Researcher: The target is a secretion system C-terminal sorting domain-containing protein from Bacteroidota.

Target sequence: MYYSDDEGTVQSNTCMEIATYPEKFSNAITVEISADADDHCIIVLTNKMGRILRMMGVNVNQGKNQIRVDKVYALEAGIYQLNVKNKNSNILYSSILTKF

Starting minibinder: DPNAGLTKEELERLERRANEILKEFEKMPVKKLEKAVKEGLPKVKDKNVRTVLAMFMKEFIEALKKGLLDAIYSFPGVSMKDVVEFLEGVLAAN

Predicted structure:
Amino acid sequence: MYYSDDEGTVQSNTCMEIATYPEKFSNAITVEISADADDHCIIVLTNKMGRILRMMGVNVNQGKNQIRVDKVYALEAGIYQLNVKNKNSNILYSSILTKF
Amino acid sequence: DPNAGLTKEELERLERRANEILKEFEKMPVKKLEKAVKEGLPKVKDKNVRTVLAMFMKEFIEALKKGLLDAIYSFPGVSMKDVVEFLEGVLAAN
């Protein structure tokens, strides 16, 4: 998590604690986000070749948020990467997940 | 179900049309597609969809050019009819 301390120009960066489950998924992945302010992020699921398979925009509320990443049942078995990015394209969270 | 009221055949036709449009987007220069998308985005009724897609325009354009309907279809309450309507509008603006 990070903060801006520039008193001359106020820029706020939301602190987000992020976790995903399950590590081995079949029909959905849950992304939990605990945020200290309202914000936005994007969830991106890619395969090992870097192809984007799911892209979901998130309107994050202060407090706890649960986002269900579904429509993954038909994906081929294998290794996938889930990233959560902020509006500045910084990766806030990255996880390697296995589709079975 | 946002696709309620659509027959299987209607849904398949809409999916086919959406994919046809995405193949046209694959051929477009990124800046031309981005301009067309920016012109079409205010017509999207859902504020959350508009805000997020505007905020993540680069990722959205990349997803569209890779044929990923998920870029808009993943949002709650979005039907395939909504997707096709948006994509048709973007195609017409170019």

Modeller: All structures and binding changes here are computed predictions, and none has been checked by measurement.

Researcher: The first candidate is Glu62Lys. Glu62, in the binder's third helix, rests against the target's Ile52. What happens?

Modeller: Computed binding stays about level. Lys62 makes no lasting contact with the target, which suggests that touching Ile52 from here matters little. The starting sequence remains the working design.

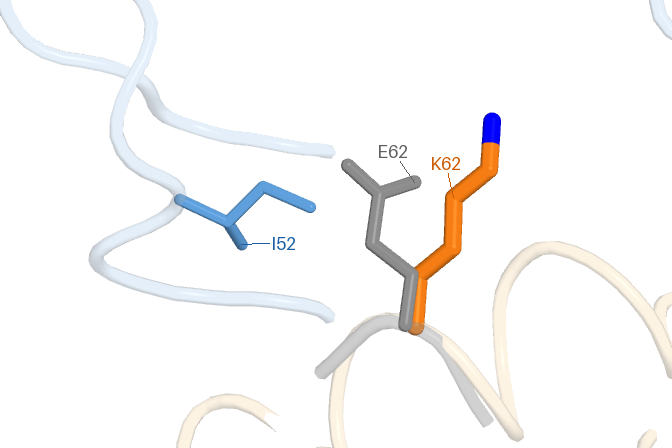
Glu62Lys beside the target's Ile52, with the old side chain gray, the new one orange and target residues blue. Dashes in these pictures mark polar contacts in a single prediction; some don't hold up in repeat predictions, and the text doesn't count them.

Researcher: What about Met55Gln with Lys66Arg, in the same helix? The binder's Met55 lies against the target's His40 and Lys87, while Lys66 only grazes the target's Gly50.

Modeller: The pair is expected to reduce affinity and is dropped. No reliable bound arrangement emerges. Polar glutamine may be a poor substitute for greasy methionine, but neither mutation is tested alone.

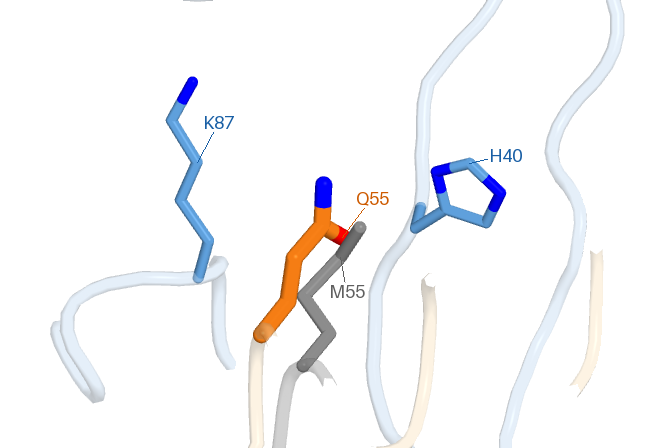
Met55Gln with the target's His40 and Lys87.

Researcher: Next come Phe56Thr and Ser74Trp. The binder's helix residue Phe56 touches the target's Cys41, Ile42, Asn86 and Lys87. Ser74, on the binder's strand, hydrogen-bonds to the backbone of target Met55 and touches Met56.

Modeller: Computed binding goes down, so both are discarded. The binder's placement becomes uncertain. Losing a broad nonpolar ring could be responsible, as could replacing a small hydrogen-bonding side chain with a very bulky one.

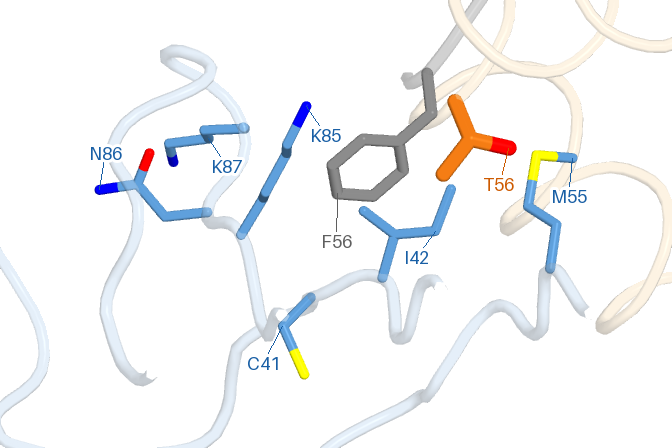
Phe56Thr, overlaid on the earlier pose, with the target's Cys41, Ile42, Met55, Lys85, Asn86 and Lys87.

Researcher: And Phe56Tyr alone, at the position facing the target's Cys41, Ile42, Asn86 and Lys87?

Modeller: It is expected to reduce affinity, and phenylalanine stays. The complex cannot be modelled with confidence. Tyrosine adds only a hydroxyl, so I infer that this site, in this pose, lacks either room or a partner for a polar tip.

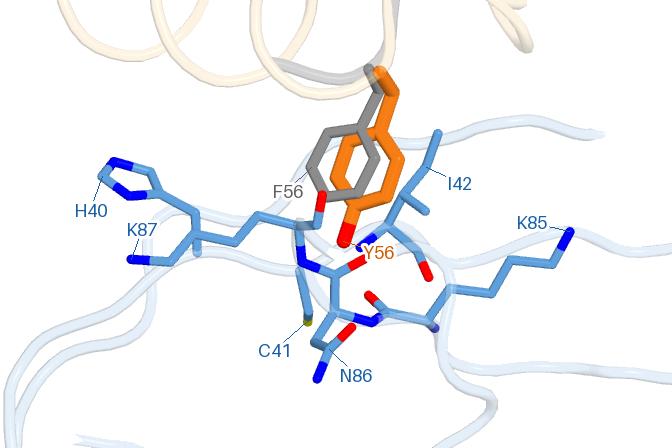
Phe56Tyr, overlaid on the earlier pose, with the target's His40, Cys41, Ile42, Lys85, Asn86 and Lys87.

Researcher: Lys8Glu reverses a charge in the binder's first helix, where Lys8 has no regular contact with the target. Does it matter?

Modeller: Computed binding hardly moves, and the mutation is not kept. Glu8 also stays clear of the target, probably too far away for its charge to count.

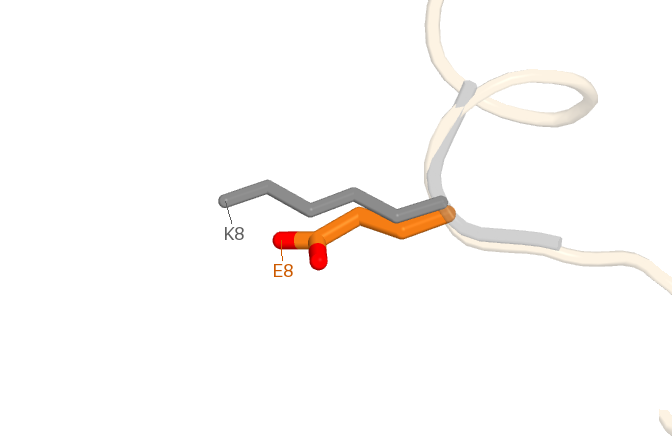
Lys8Glu, with the old binder overlaid on the new pose and no target residue close enough to draw.

Researcher: How about Phe60Tyr with Phe75Asp? Phe60, in the binder's third helix, touches target Met55, and Phe75, on the binder's strand, touches target Gly57.

Modeller: Predicted affinity is about the same, so the working design stands. Tyr60 keeps the Met55 contact and hydrogen-bonds to Gly57's backbone, while Asp75 only brushes Gly57. The binder's Asp70 trades its salt bridge to target Arg54 for a backbone hydrogen bond, and its Leu68 leaves target Leu53. Gains and losses may cancel.

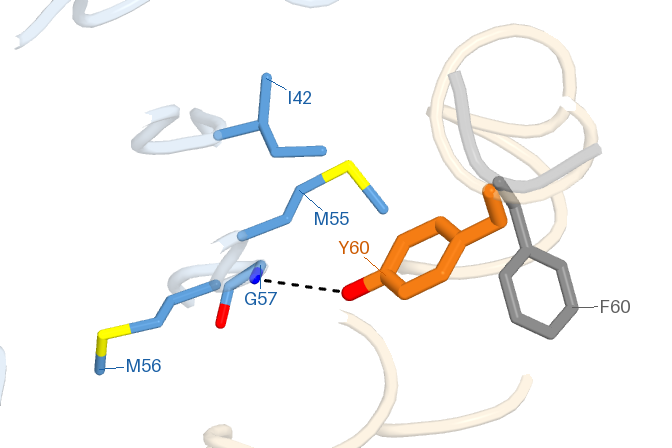
Phe60Tyr with the target's Ile42, Met55, Met56 and Gly57.

Researcher: Now Asp70Val. In the working design, this binder loop residue lies against target Arg54 and forms a salt bridge with it.

Modeller: Computed binding falls, and aspartate stays. There is no dependable pose to inspect. The previous candidate loses that salt bridge without an overall penalty, so charge pairing may not be the whole explanation. Branched, nonpolar valine might also suit the loop's shape poorly.

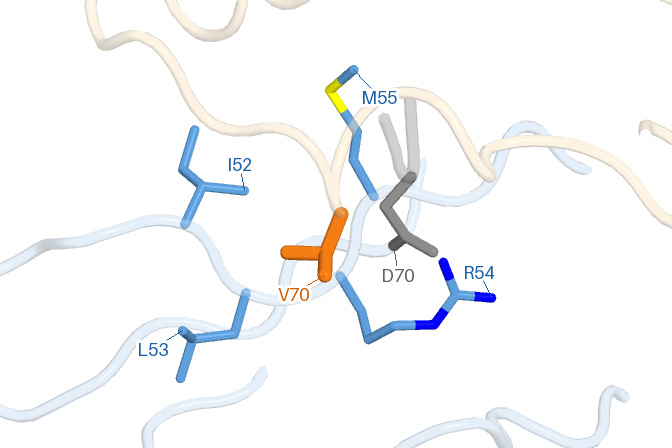
Asp70Val with the target's Ile52, Leu53, Arg54 and Met55.

Researcher: What do Val52Ala and Phe75Leu do? The binder's Val52, in the third helix, and Phe75 both contact target Gly57.

Modeller: Together they are expected to reduce affinity and are left behind. The docking becomes unclear. Glycine has no side chain, so shrinking both neighbours could leave a gap. Position 75 accepts aspartate in another pairing, which casts some suspicion on Val52Ala without isolating it.

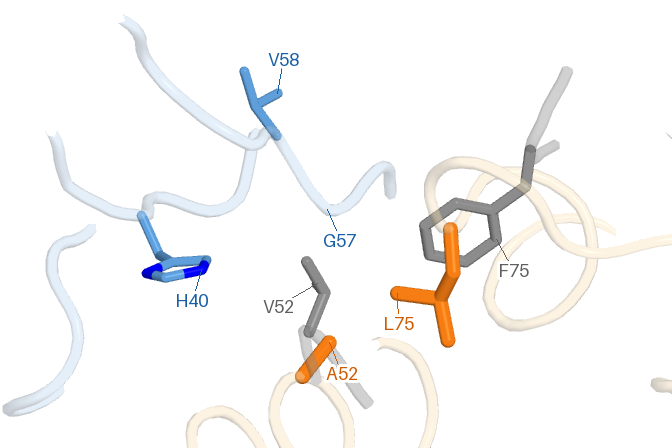
Val52Ala and Phe75Leu with the target's His40, Gly57 and Val58.

Researcher: Then there is Pro76Val, on the binder's strand. Pro76 has no lasting contact with the target.

Modeller: Computed binding goes up sharply, and this becomes the working design. Val76 has no steady contact either, but its surroundings change. The binder's Asn48 gains a backbone hydrogen bond with target Asn59, its Val52 meets target Val58, and its Ala71 meets target Ile52. The binder's Leu68 leaves Ile52 and Leu53, and the Asp70 salt bridge goes. Proline lacks a backbone NH and disrupts strands, so removing it plausibly lets this strand settle better.

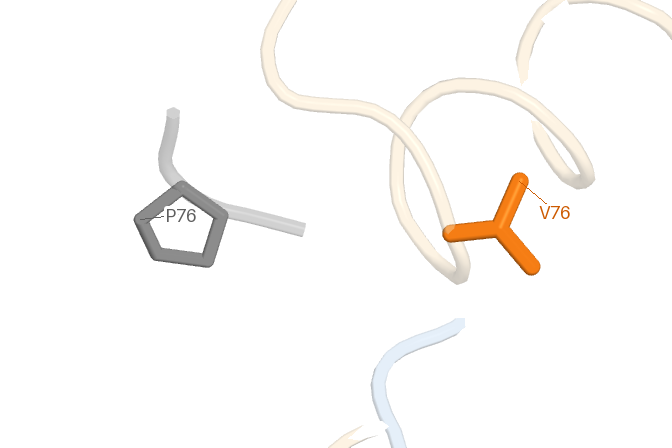
Pro76Val, with the old binder overlaid on the new pose and no target residue close enough to draw.

Researcher: What about Ala71Met? That binder loop alanine now sits against target Ile52.

Modeller: A large drop in affinity is predicted, so alanine stays. No trustworthy complex comes out. The loop probably runs so close to the target that a methyl group fits where a long side chain does not.

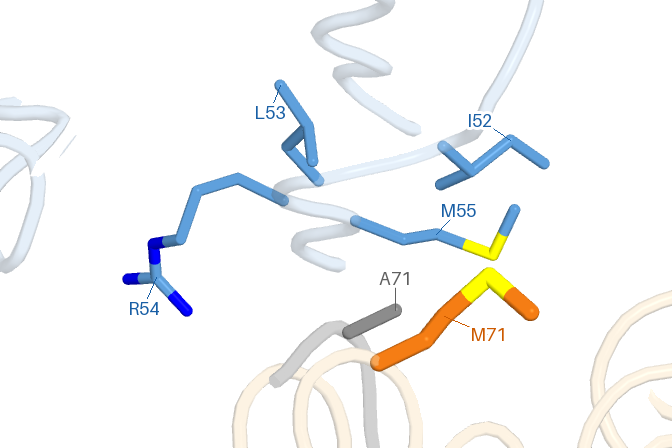
Ala71Met with the target's Ile52, Leu53, Arg54 and Met55.

Researcher: Leu64Lys and Ile72Glu come together, in the binder's third helix and strand respectively. Neither original residue touches the target consistently.

Modeller: The pair is expected to enhance affinity greatly, and both join the working design. The pose shifts. Lys64 stays off the target, but Glu72 pairs backbone to backbone with target Leu53 and Met55, makes a backbone hydrogen bond with Arg54, and rests against Arg54 and Lys71.

In the binder's helix, Asn48 and Val52 gain contact with target His40, and Met55 with target Cys41. Asn48 loses its backbone bond to Asn59, Val52 leaves Val58, and Phe56 leaves His40. Strand pairing, with an acidic residue near basic ones, could explain the gain, though neither mutation can take sole credit.

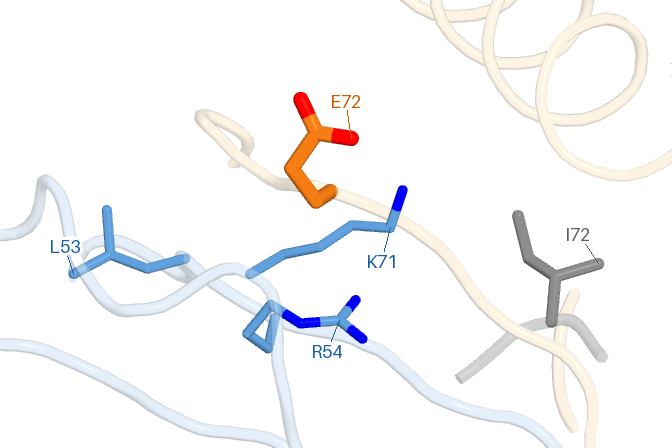
Ile72Glu with the target's Leu53, Arg54 and Lys71, the old binder overlaid on the new pose.

Researcher: Next is Asn48Gln. This binder helix residue now hydrogen-bonds to target His40 and touches Asn59.

Modeller: Computed binding is essentially unchanged, and Asn48 stays. Gln48 loses the Asn59 contact but still bonds to His40, amid some reshuffling of other contacts. The longer amide seems to do the same job.

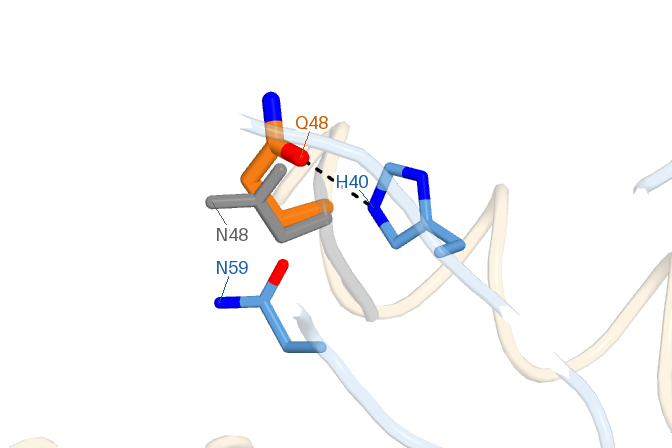
Asn48Gln with the target's His40 and Asn59.

Researcher: And Asn48Ser with Asp70Glu? The binder's Asn48 engages target His40 and Asn59, while its Asp70 now pairs with the backbone of target Ile52 and touches Leu53.

Modeller: No real change in affinity is expected, so neither is adopted. Ser48 hydrogen-bonds to both His40 and Asn59. Glu70 keeps the backbone pairing and forms a salt bridge with target Arg51 instead of touching Leu53. That bridge brings no evident net benefit, perhaps because water competes for exposed charges.

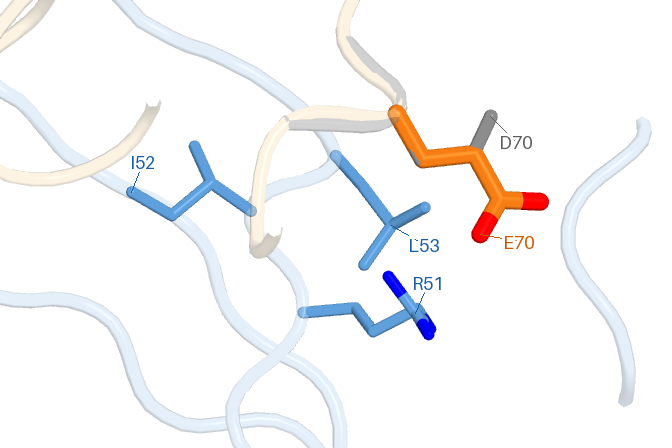
Asp70Glu with the target's Arg51, Ile52 and Leu53.

Researcher: What about Glu59Ala? In the binder's third helix, Glu59 touches the target's Ile42, Met55 and Lys85, with a salt bridge to Lys85 and a hydrogen bond to Ser89.

Modeller: Computed binding holds steady, and the working design is unchanged. Ala59 retains only the Met55 contact, which the binder's Phe60 now shares. Glutamate's polar bonds may only just repay the cost of shedding water.

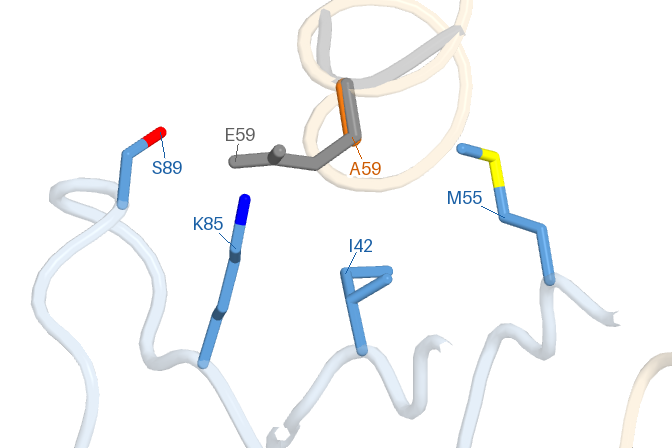
Glu59Ala with the target's Ile42, Met55, Lys85 and Ser89.

Researcher: Gly67Asp changes a binder loop residue that makes a backbone hydrogen bond with target Arg51. How does it fare?

Modeller: Predicted affinity stays similar, and glycine is retained. Asp67 makes the same bond without adding a salt bridge, and the binder's Phe56 picks up target Ile42. A bond that relies on the backbone can plausibly survive such a swap.

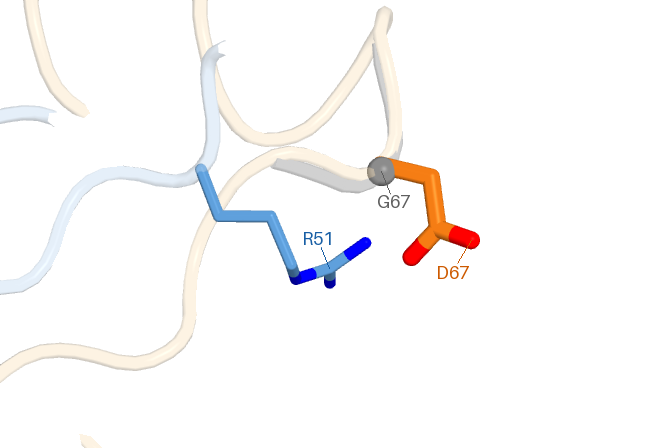
Gly67Asp with the target's Arg51.

Researcher: Now Lys8Glu with Glu59Ile. The binder's Lys8 is away from the target, while Glu59 touches target Ile42 and Met55 and bonds to Lys85 and Ser89.

Modeller: Computed binding again shows little difference, and neither is carried forward. Glu8 makes no contact. Ile59 lies against Ile42, Met55 and Lys85 without the polar bonds, while nearby contacts rearrange. As with alanine, the charge at 59 looks dispensable.

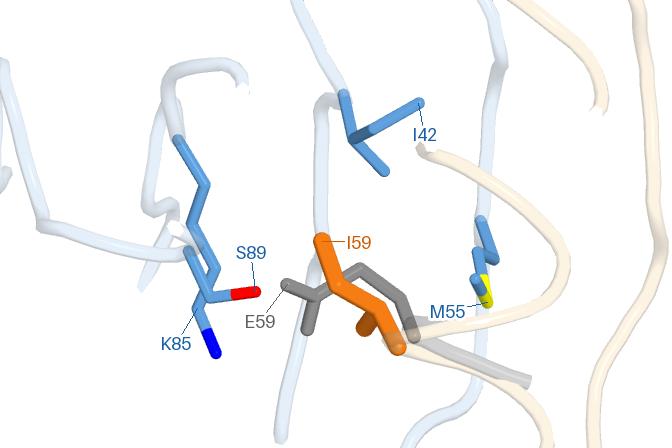
Glu59Ile with the target's Ile42, Met55, Lys85 and Ser89.

Researcher: What does Val76Ala do? In the current pose, the binder's Val76 pairs with the backbone of target Gly57 and Asn59 and touches Val58 and Ile67.

Modeller: It is expected to leave affinity about where it is, so valine stays. Ala76 loses Ile67 but keeps Val58 and the backbone pairing. This supports the idea that escaping proline matters more than valine's bulk.

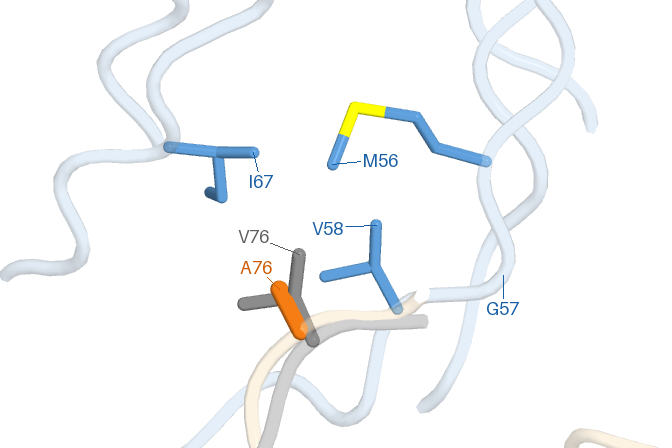
Val76Ala with the target's Met56, Gly57, Val58 and Ile67.

Researcher: Which design comes out best overall?

Modeller: The one carrying Leu64Lys, Ile72Glu and Pro76Val. Its interface is modelled confidently, and its computed binding is far above the starting design's.

Final sequence: DPNAGLTKEELERLERRANEILKEFEKMPVKKLEKAVKEGLPKVKDKNVRTVLAMFMKEFIEAKKKGLLDAEYSFVGVSMKDVVEFLEGVLAAN

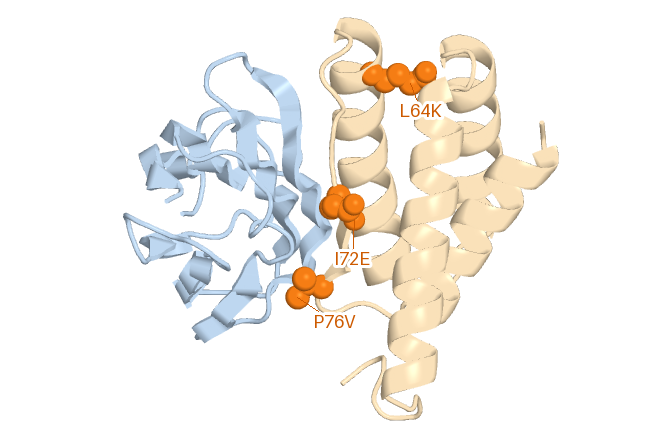
The final complex, with the target pale blue, the binder pale orange and the side chains that differ from the start as orange spheres.

Researcher: What does this target want from a binder?

Modeller: The predictions favor a loop and strand that pair with the target's backbone from Ile52 to Asn59, through binder positions 68, 70 to 72, 74 and 76. They favor small alanine at 71, valine or alanine at 76, and an acidic residue at 70. Glu72 with Lys64 is favored as a pair, and Ser74 supplies a hydrogen bond to target Arg54.

Alongside, the binder's helix covers the target's His40 to Ile42 and Met55 to Gly57 with nonpolar Val52, Met55 and Phe56, though the evidence for keeping these comes from the starting pose and mostly from paired mutations. Position 48 suits a polar side chain that can bond to His40, while 8, 59, 62 and 67 tolerate the changes tried. The predictions argue against proline at 76, bulk at 71, valine at 70 and tyrosine at 56, and give little reason to chase extra salt bridges.